Client: The target is a response regulatory domain-containing protein from Acidobacteriota, with this sequence: MESVRVLLVDDEAALLDLLKKYLERLGYEVDACAAPEDAVACFDADPKRYAVVLTDLTLPGMNGEQLLEHMMGRNPALRAIITSGYPYVPRSKNIVFLQKPFLPKMLAEAIGKVVKKPGA
Client: The starting binder is a nanobody, numbered straight along the chain: QVQLQESGGGLVQAGDSLRLSCAASGRTFNIVIMGWFRQAPGKEREFVAGIDWDDGSTHYADFVKGRFTISRDNVKNTVYLQMNSLKPEDTAVYYCAALWFGTDPDHPGPSLYWGQGTQVTVSS

Predicted starting complex, target first:
């Protein structure tokens, strides 16, 4: 069974814990980072490891957009999902935006669509 | 939009058991996972156990080591934490939490709802 690996970034640690468990139930492998610095370190260790990066736009220090700019500089083919309570227009076709609030199946569908189009 | 009410905490001796309850009310339709976190004095809040709302799959922190069991009553929207073989290091405030994906703009999901906590004290 091949598993898809997700990098999950959000500054609320308890939320990360439960979101990670939810995504793992859907069949994904998940690395979860509460700080953008940790996410950068995790990503830079193997920039092709993740099928998708899922990040909140609002993070302390380096926001989710800056985080994705760094990661896409390392891996231009990276696919990502940004979440925010505010409107956001992605700068890249590789970024999907999910405006909060959204239903669990909207998140699952967004991830599924992203991973079904690798290298196409 | 969701209220969580814990009960069942108390003072017990090492080796005893306790059962915590967390009743969810309000707009519970959007809950995805319910679970328990705990916070001991001087420590960060840590995950203890969780249960998926739709299929009942359970999750446990490694330190639980089979001593705790999470379950739910589908009719009452209540989760339980059965705590057996309690140790002094289990002393903490136990918080019920719900991962919520609501459509309410005032509380945009995904986010957590928290109970007020229930104290568990295990004396040697």
């Amino acid at each position: 069974m091949e598993s898809v690996r997700v990098l999950l970034v959000d500054d609320e640690a308890a939320l990360l814990d439960l979101l990670k468990k939810y995504l793992e139930r859907l069949g994904y492998e998940v690395d979860a980072c509460a700080a953008p610095e940790d996410a950068v370190a995790c990503f830079d260790a193997d920039p092709k490891r993740y099928a998708v990066v899922l990040t909140d736009l609002t993070l302390p220090g380096m926001n989710g957009e800056q985080l994705l700019e760094h990661m896409m500089g390392r891996n231009p083919a990276l696919r990502a999902i940004i979440t925010s309570g505010y409107p956001y227009v992605p700068r890249s076709k590789n970024i999907v935006f999910l405006q909060k609030p959204f239903l669990p199946k909207m998140l699952a569908e967004a991830i599924g669509k992203v991973v079904k189009k690798p290298g196409a | 939009q969701v209220q969580l009410q814990e009960s069942g905490g108390g003072l017990v001796q090492a080796g005893d058991s306790l059962r915590l309850s967390c009743a969810a009310s309000g707009r519970t339709f959007n809950i995805v996972i319910m679970g328990w976190f705990r916070q001991a004095p001087g420590k960060e809040r840590e995950f203890v156990a969780g249960i998926d709302w739709d299929d009942g799959s359970t999750h446990y922190a490694d330190f639980v080591k089979g001593r705790f069991t999470i379950s739910r009553d589908n009719v009452k929207n209540t989760v339980y934490l059965q705590m057996n073989s309690l140790k002094p290091e289990d002393t903490a405030v136990y918080y019920c939490a719900a991962l919520w994906f609501g459509t309410d703009p005032d509380h945009p999901g995904p986010s957590l709802y928290w109970g007020q906590g229930t104290q568990v004290t295990v004396s040697s």

Consultant: Every structure and every binding outcome discussed here is computed from modelled complexes of the two proteins; none of it is measured.

Client: Should I expect P to F at position 110, in CDR3, to boost binding?

Consultant: No, expect a steep decline in predicted binding, so the starting design remains the baseline. P110 packs against the target's K100 and F102. With F110 the model no longer settles on a reliable placement, so there are no new contacts to read. A likely reason is size: the phenyl ring is bulkier than proline's compact one and may not fit the same space.

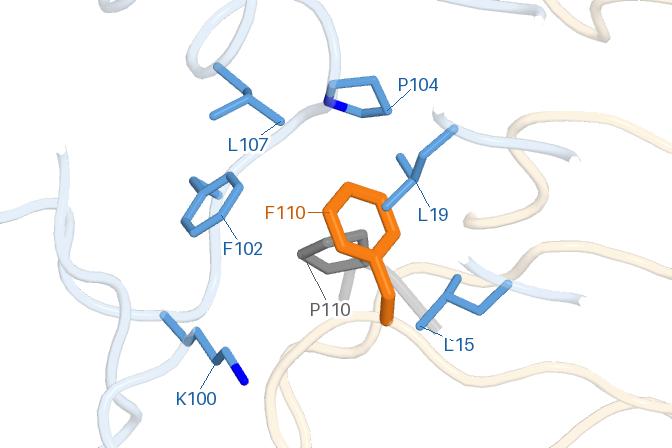
P to F at position 110, drawn with the target's L15, L19, K100, F102, P104 and L107; the old side chain is gray, the new one orange and the target's residues blue. Each close-up shows one of several predicted models, with close polar atoms joined by dashes; the text goes by what most predictions agree on, which may be fewer bonds.

Client: Thinking about V to A at position 32, in CDR1. Worth it?

Consultant: Probably not; binding is predicted to fall, and the baseline stands. V32 packs on the target's Y22 and P104, both good partners for a greasy side chain. Alanine is still nonpolar but smaller, so it probably covers less of them. The model gives no dependable pose for A32, which leaves that as an inference.

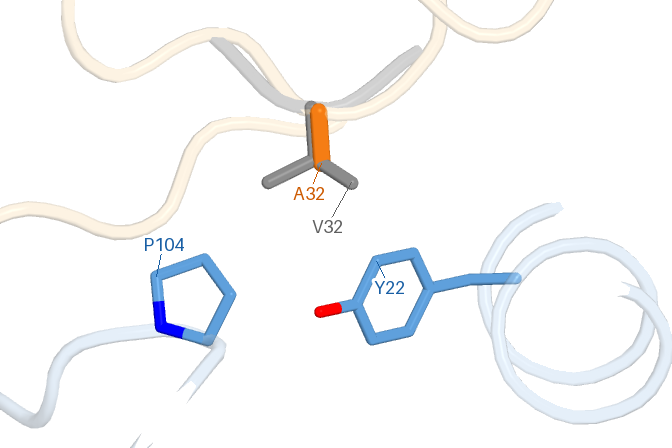
V to A at position 32, drawn with the target's Y22 and P104.

Client: With respect to the target, does a design with four edits bind more tightly than the baseline? They are D to K at position 54 in CDR2, and L to T at 99, G to V at 109 and L to M at 112 in CDR3.

Consultant: No; predicted binding is much weaker, and the baseline is unchanged. D54 forms a salt bridge with the target's R25, and K54 would put a positive charge near another one. L99 packs on the target's L18 and L19, and L112 on its A14 and L15, while G109 only grazes the loop at K100 to F102. Charge repulsion at 54 is a plausible contributor, but the edits come together and the pose is unreliable, so the blame can't be divided.

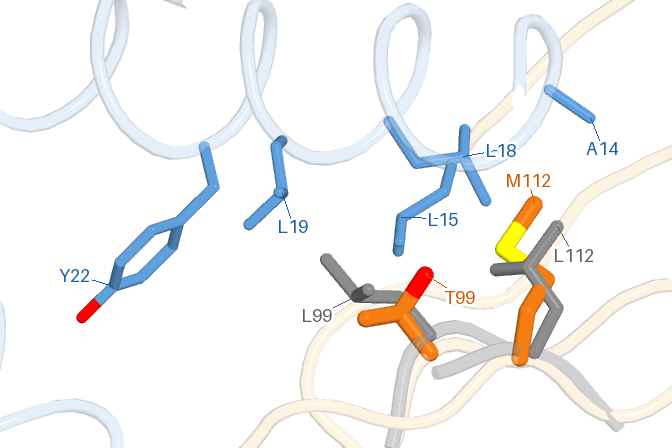
L to T at position 99 and L to M at position 112, laid onto the earlier design's pose, with the target's A14, L15, L18, L19 and Y22.

Client: Does F to Y at position 101, in CDR3, improve binding to the target?

Consultant: No, it makes predicted binding much worse, so the baseline holds. F101 has the broadest contact of any binder residue here, packing on the target's L19, F102, L103, P104 and L107. Tyrosine keeps the ring but adds a polar hydroxyl, which probably sits badly among such greasy neighbors. No trustworthy pose comes back for Y101, so where the hydroxyl ends up is unknown.

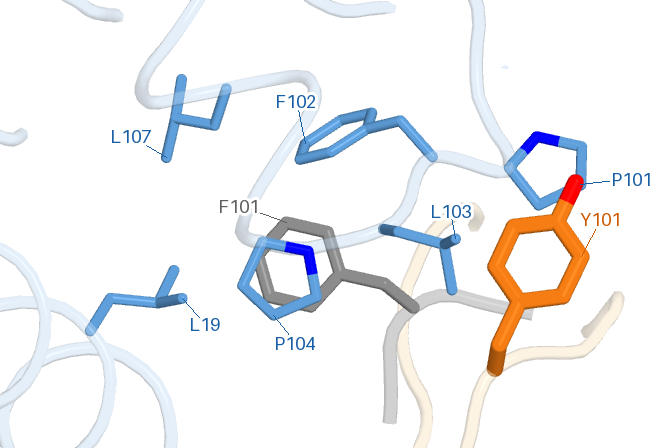
F to Y at position 101, drawn with the target's L19, P101, F102, L103, P104 and L107.

Client: Is the interaction with the target likely to be reinforced by I to R at position 33 in CDR1, together with T to Y at 103, G to Q at 109 and S to A at 111 in CDR3?

Consultant: No, it is likely undermined, and badly, according to the predictions. The baseline stays. I33 packs on the target's L18, K21 and Y22, so R33 would bring a positive charge close to the positive K21. That is a reasonable suspect, but not an isolated one. T103, G109 and S111 make only light contact with the target in the baseline, and the model can't place the edited design with confidence.

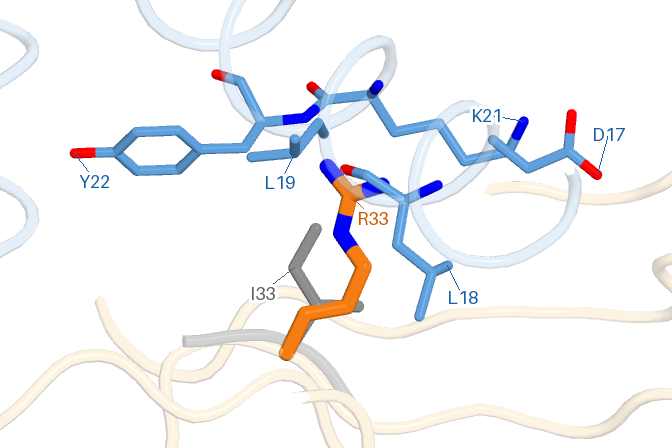
I to R at position 33, laid onto the earlier design's pose, with the target's D17, L18, L19, K21 and Y22.

Client: Would a design with F to S at position 29 in CDR1, D to I at 55 in CDR2 and H to K at 107 in CDR3 bind the target better or worse than the baseline?

Consultant: Better than the baseline, by prediction, so all three edits carry forward. Only position 55 has a steady target contact. D55 both packs on the target's R25 and forms a salt bridge with it; I55 gives up the salt bridge and keeps the packing. Positions 29 and 107 lack steady contact before and after. The contacts don't explain the gain, and it can't be credited to any one edit.

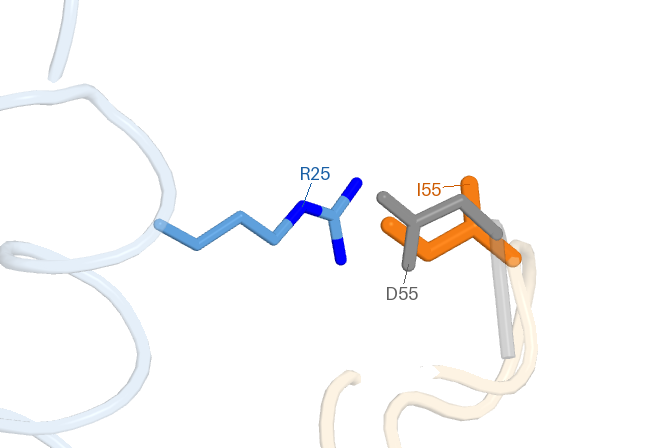
D to I at position 55, drawn with the target's R25.

Client: Should I expect a boost from I to L at position 33, D to E at 52, F to Y at 101 and P to F at 108, made together?

Consultant: No, expect a sharp decline in predicted binding; the baseline keeps its place. I33 and F101 hold the greasy contacts already described, D52 in CDR2 forms a salt bridge with the target's R25, and P108 in CDR3 packs on its K100 and P101. F to Y at 101 is heavily unfavorable on its own, so it probably contributes here. The other three can't be judged separately, since the model finds no dependable pose.

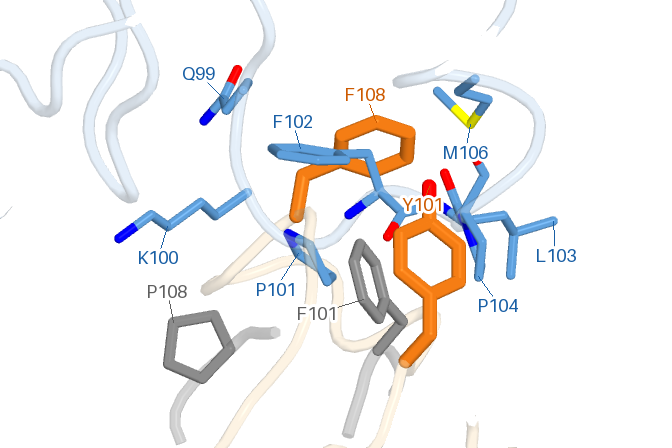
F to Y at position 101 and P to F at position 108, laid onto the earlier design's pose, with the target's Q99, K100, P101, F102, L103, P104 and M106.

Client: Thinking about D to F at position 52, in CDR2. Worth it?

Consultant: Probably, yes. A gain in binding is predicted, and F52 joins the baseline. D52's salt bridge with the target's R25 goes, but F52 packs on R25, K21 and Y22. An aromatic ring can lie against tyrosine and against the long carbon chains of lysine and arginine, which may outweigh the lost charge pair. Nearby, F101 gains packing on Y22, while V32 loses P104 and I33 loses K21. This is a single edit, so the gain belongs to it.

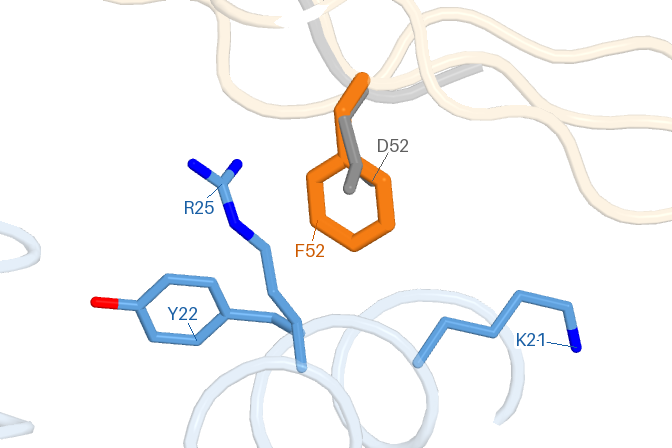
D to F at position 52, drawn with the target's K21, Y22 and R25.

Client: With F52 in place, does the V to A edit at position 32 bind more tightly than the baseline?

Consultant: No; predicted binding is weaker, and V32 stays. In this baseline V32 packs on the target's Y22 alone, and A32 has no steady target contact. The smaller side chain probably doesn't reach far enough from this backbone position.

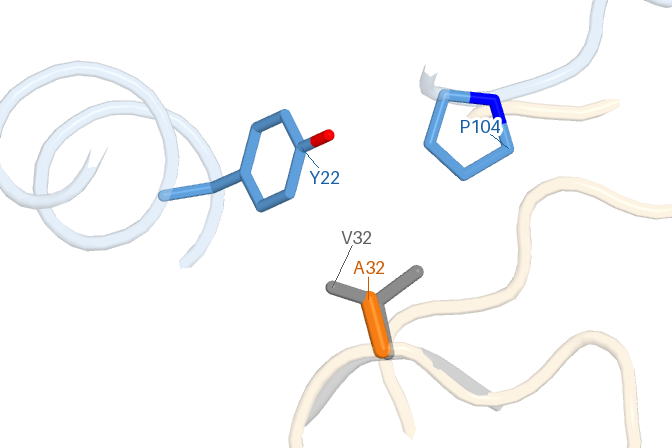
V to A at position 32 in the design carrying F52, drawn with the target's Y22 and P104.

Client: Does P to L at position 110 improve binding to the target?

Consultant: No, it makes predicted binding much worse, so P110 stays. Here P110 packs on the target's L19, K100 and F102. Leucine is just as greasy, so lost hydrophobicity is a poor explanation. Proline's rigidity may matter, since leucine leaves the loop freer to move, but the model offers no reliable pose to check that against.

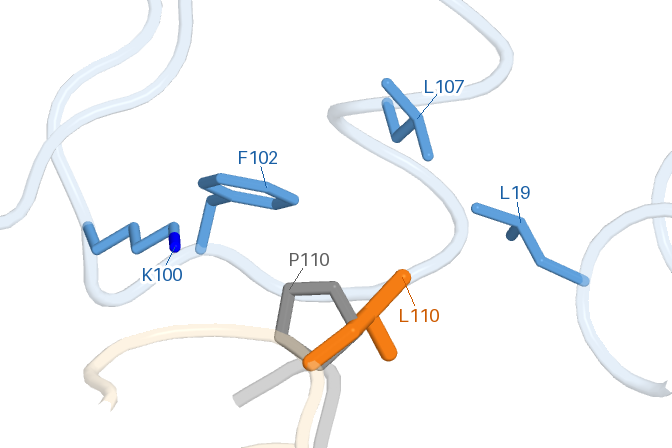
P to L at position 110, drawn with the target's L19, K100, F102 and L107.

Client: Is the interaction likely to be reinforced by three small changes in CDR3: G to T at position 102, G to S at 109 and S to G at 111?

Consultant: No, likely undermined, with a large predicted loss. The baseline is unchanged. All three residues touch the target only lightly: G102 at P101, G109 at K100 to F102, and S111 at L15. Such slight contacts don't account for so large a drop. Changes to or from glycine alter how freely a loop bends, which may be the cause, but the pose is unreliable and the edits aren't separated.

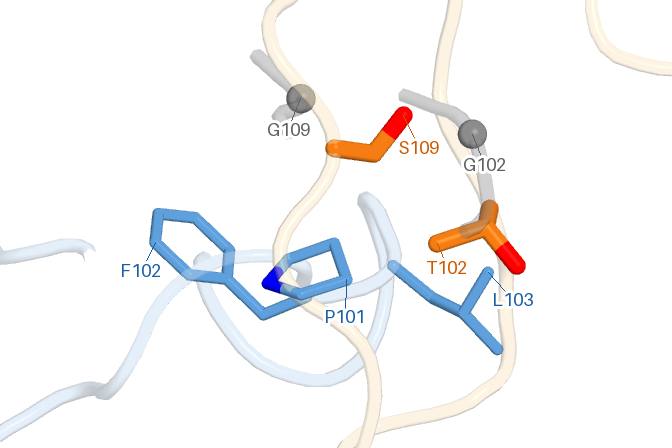
G to S at position 109 and G to T at position 102, laid onto the earlier design's pose, with the target's P101, F102 and L103.

Client: Would a rewritten stretch of CDR1, with N to Y at position 30, I to L at 31, V to A at 32 and I to M at 33, bind better or worse than the baseline?

Consultant: Better than the baseline, by prediction, and all four edits carry forward. N30 and I31 have no steady target contact. Y30 packs on the target's P101, F102 and L103, while L31 only grazes P104. A32 now packs on Y22 and P104, and M33 packs on L18 and K21 where I33 had L18 and Y22. F101 gains a backbone-to-backbone hydrogen bond with F102, though it loses packing on Y22 and L103. Y30's new aromatic contact is the clearest addition, but the group shares the credit. V to A at 32 is unfavorable alone in both earlier backgrounds, so its effect seems to depend on its neighbors.

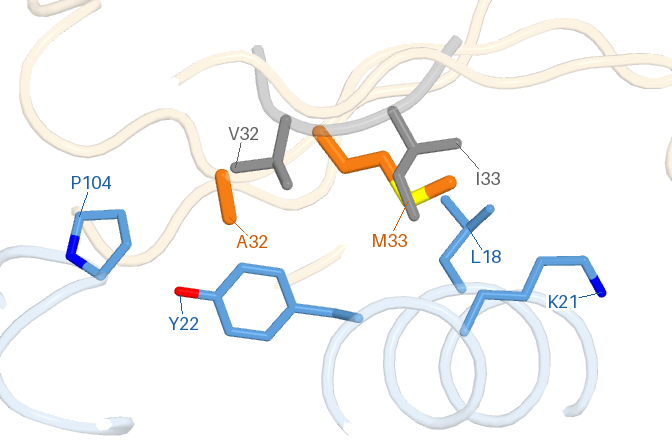
I to M at position 33 and V to A at position 32, drawn with the target's L18, K21, Y22 and P104.

Client: Should I expect P to F at position 110 to boost binding in this new background?

Consultant: No, expect a steep decline in predicted binding; proline stays. This time the model does give a pose. P110 only brushes the target's K100, whereas F110 packs on L15, L19 and T83. Around it, T103 loses its packing on K100 and P101, though its side chain gains a hydrogen bond to K100's backbone, and P108 loses G85. The larger ring probably finds its own contacts at the expense of the rest of the loop.

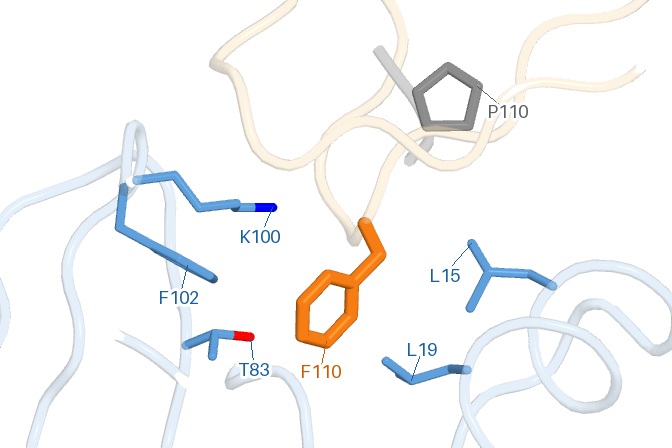
P to F at position 110, with the old binder laid onto the new pose and the target's L15, L19, T83, K100 and F102.

Client: Thinking about S to R at position 29, F to V at 52, G to Y at 102 and P to K at 110 together. Worth it?

Consultant: Probably not; binding is predicted to fall, and the baseline stands. R29 packs on the target's L103 and Y102 on its P101, both firmer than before. V52, however, keeps Y22 and R25 but loses K21, and D54 loses its salt bridge with R25. S57 picks up a hydrogen bond to R25. K110 still only brushes K100, and two positive charges there should repel. The smaller side chain at 52 may also cost something, but no single edit can be blamed.

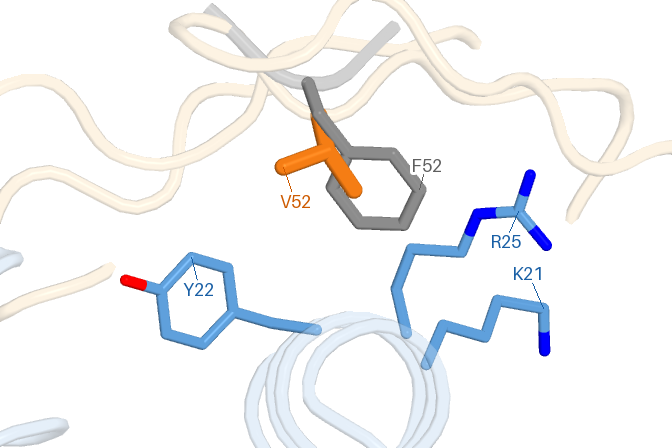
F to V at position 52, drawn with the target's K21, Y22 and R25.

Client: With respect to the target, does a design with Y to Q at position 30, F to W at 52, I to T at 55 and F to L at 101 bind more tightly than the baseline?

Consultant: No; predicted binding is far weaker, and the baseline is kept. The edits touch four contact points at once: Y30 on the target's P101, F102 and L103; F52 on K21, Y22 and R25; I55 on R25; and F101 on F102, P104 and L107. Q30 and T55 are more polar, and L101 lacks an aromatic ring, so lost greasy contact is a fair guess. Without a dependable pose, it stays a guess.

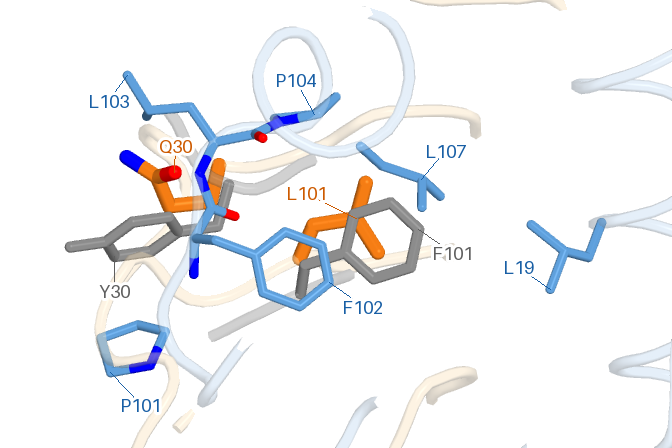
F to L at position 101 and Y to Q at position 30, laid onto the earlier design's pose, with the target's L19, P101, F102, L103, P104 and L107.

Client: Which design ends up best?

Consultant: The one carrying S29, Y30, L31, A32, M33, F52, I55 and K107, predicted to bind far better than the starting design: QVQLQESGGGLVQAGDSLRLSCAASGRTSYLAMMGWFRQAPGKEREFVAGIFWDIGSTHYADFVKGRFTISRDNVKNTVYLQMNSLKPEDTAVYYCAALWFGTDPDKPGPSLYWGQGTQVTVSS

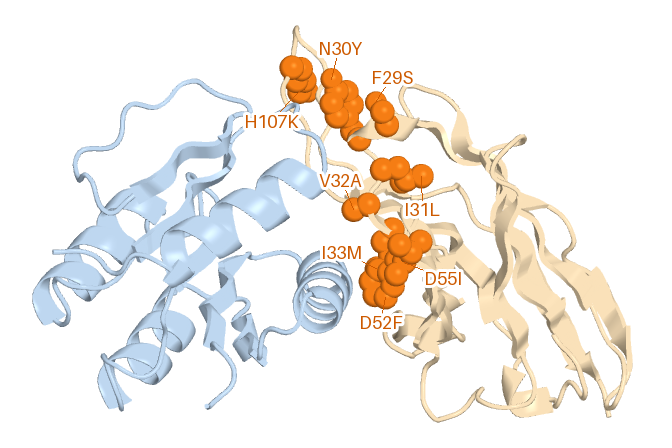
The whole final complex, with the target pale blue, the binder pale orange and the side chains that differ from the start shown as orange spheres.

Client: So what does this target want from a binder?

Consultant: The predictions favor a greasy, partly aromatic surface with one well-placed acid. F101 is the center of it, packing on the target's F102, P104 and L107. Keep phenylalanine there: tyrosine fails alone, and leucine fails in a group.

Around the target's K21, Y22 and R25, F52 is the best-supported choice, with I55 packing on R25 and D54 supplying the salt bridge. Valine and tryptophan at 52 appear only in losing groups, so they are doubtful rather than excluded. Avoid adding positive charge near K21, R25 or K100; the designs that do so all lose, though always with other edits present.

In CDR1, Y30 covers the target's P101 to L103, and M33 reaches L18 and K21. Treat positions 30 to 33 as a set, because A32 is favored only alongside those neighbors.

In CDR3, keep P110. Phenylalanine and leucine each lose heavily as single edits, and lysine does no better in a group. L99 and L112 supply greasy contact with the target's first helix and are best left alone, though their replacements were only modelled together. Be wary of altering G102, G109 and S111 too: every group that changes them is predicted to lose, even though no edit there is isolated.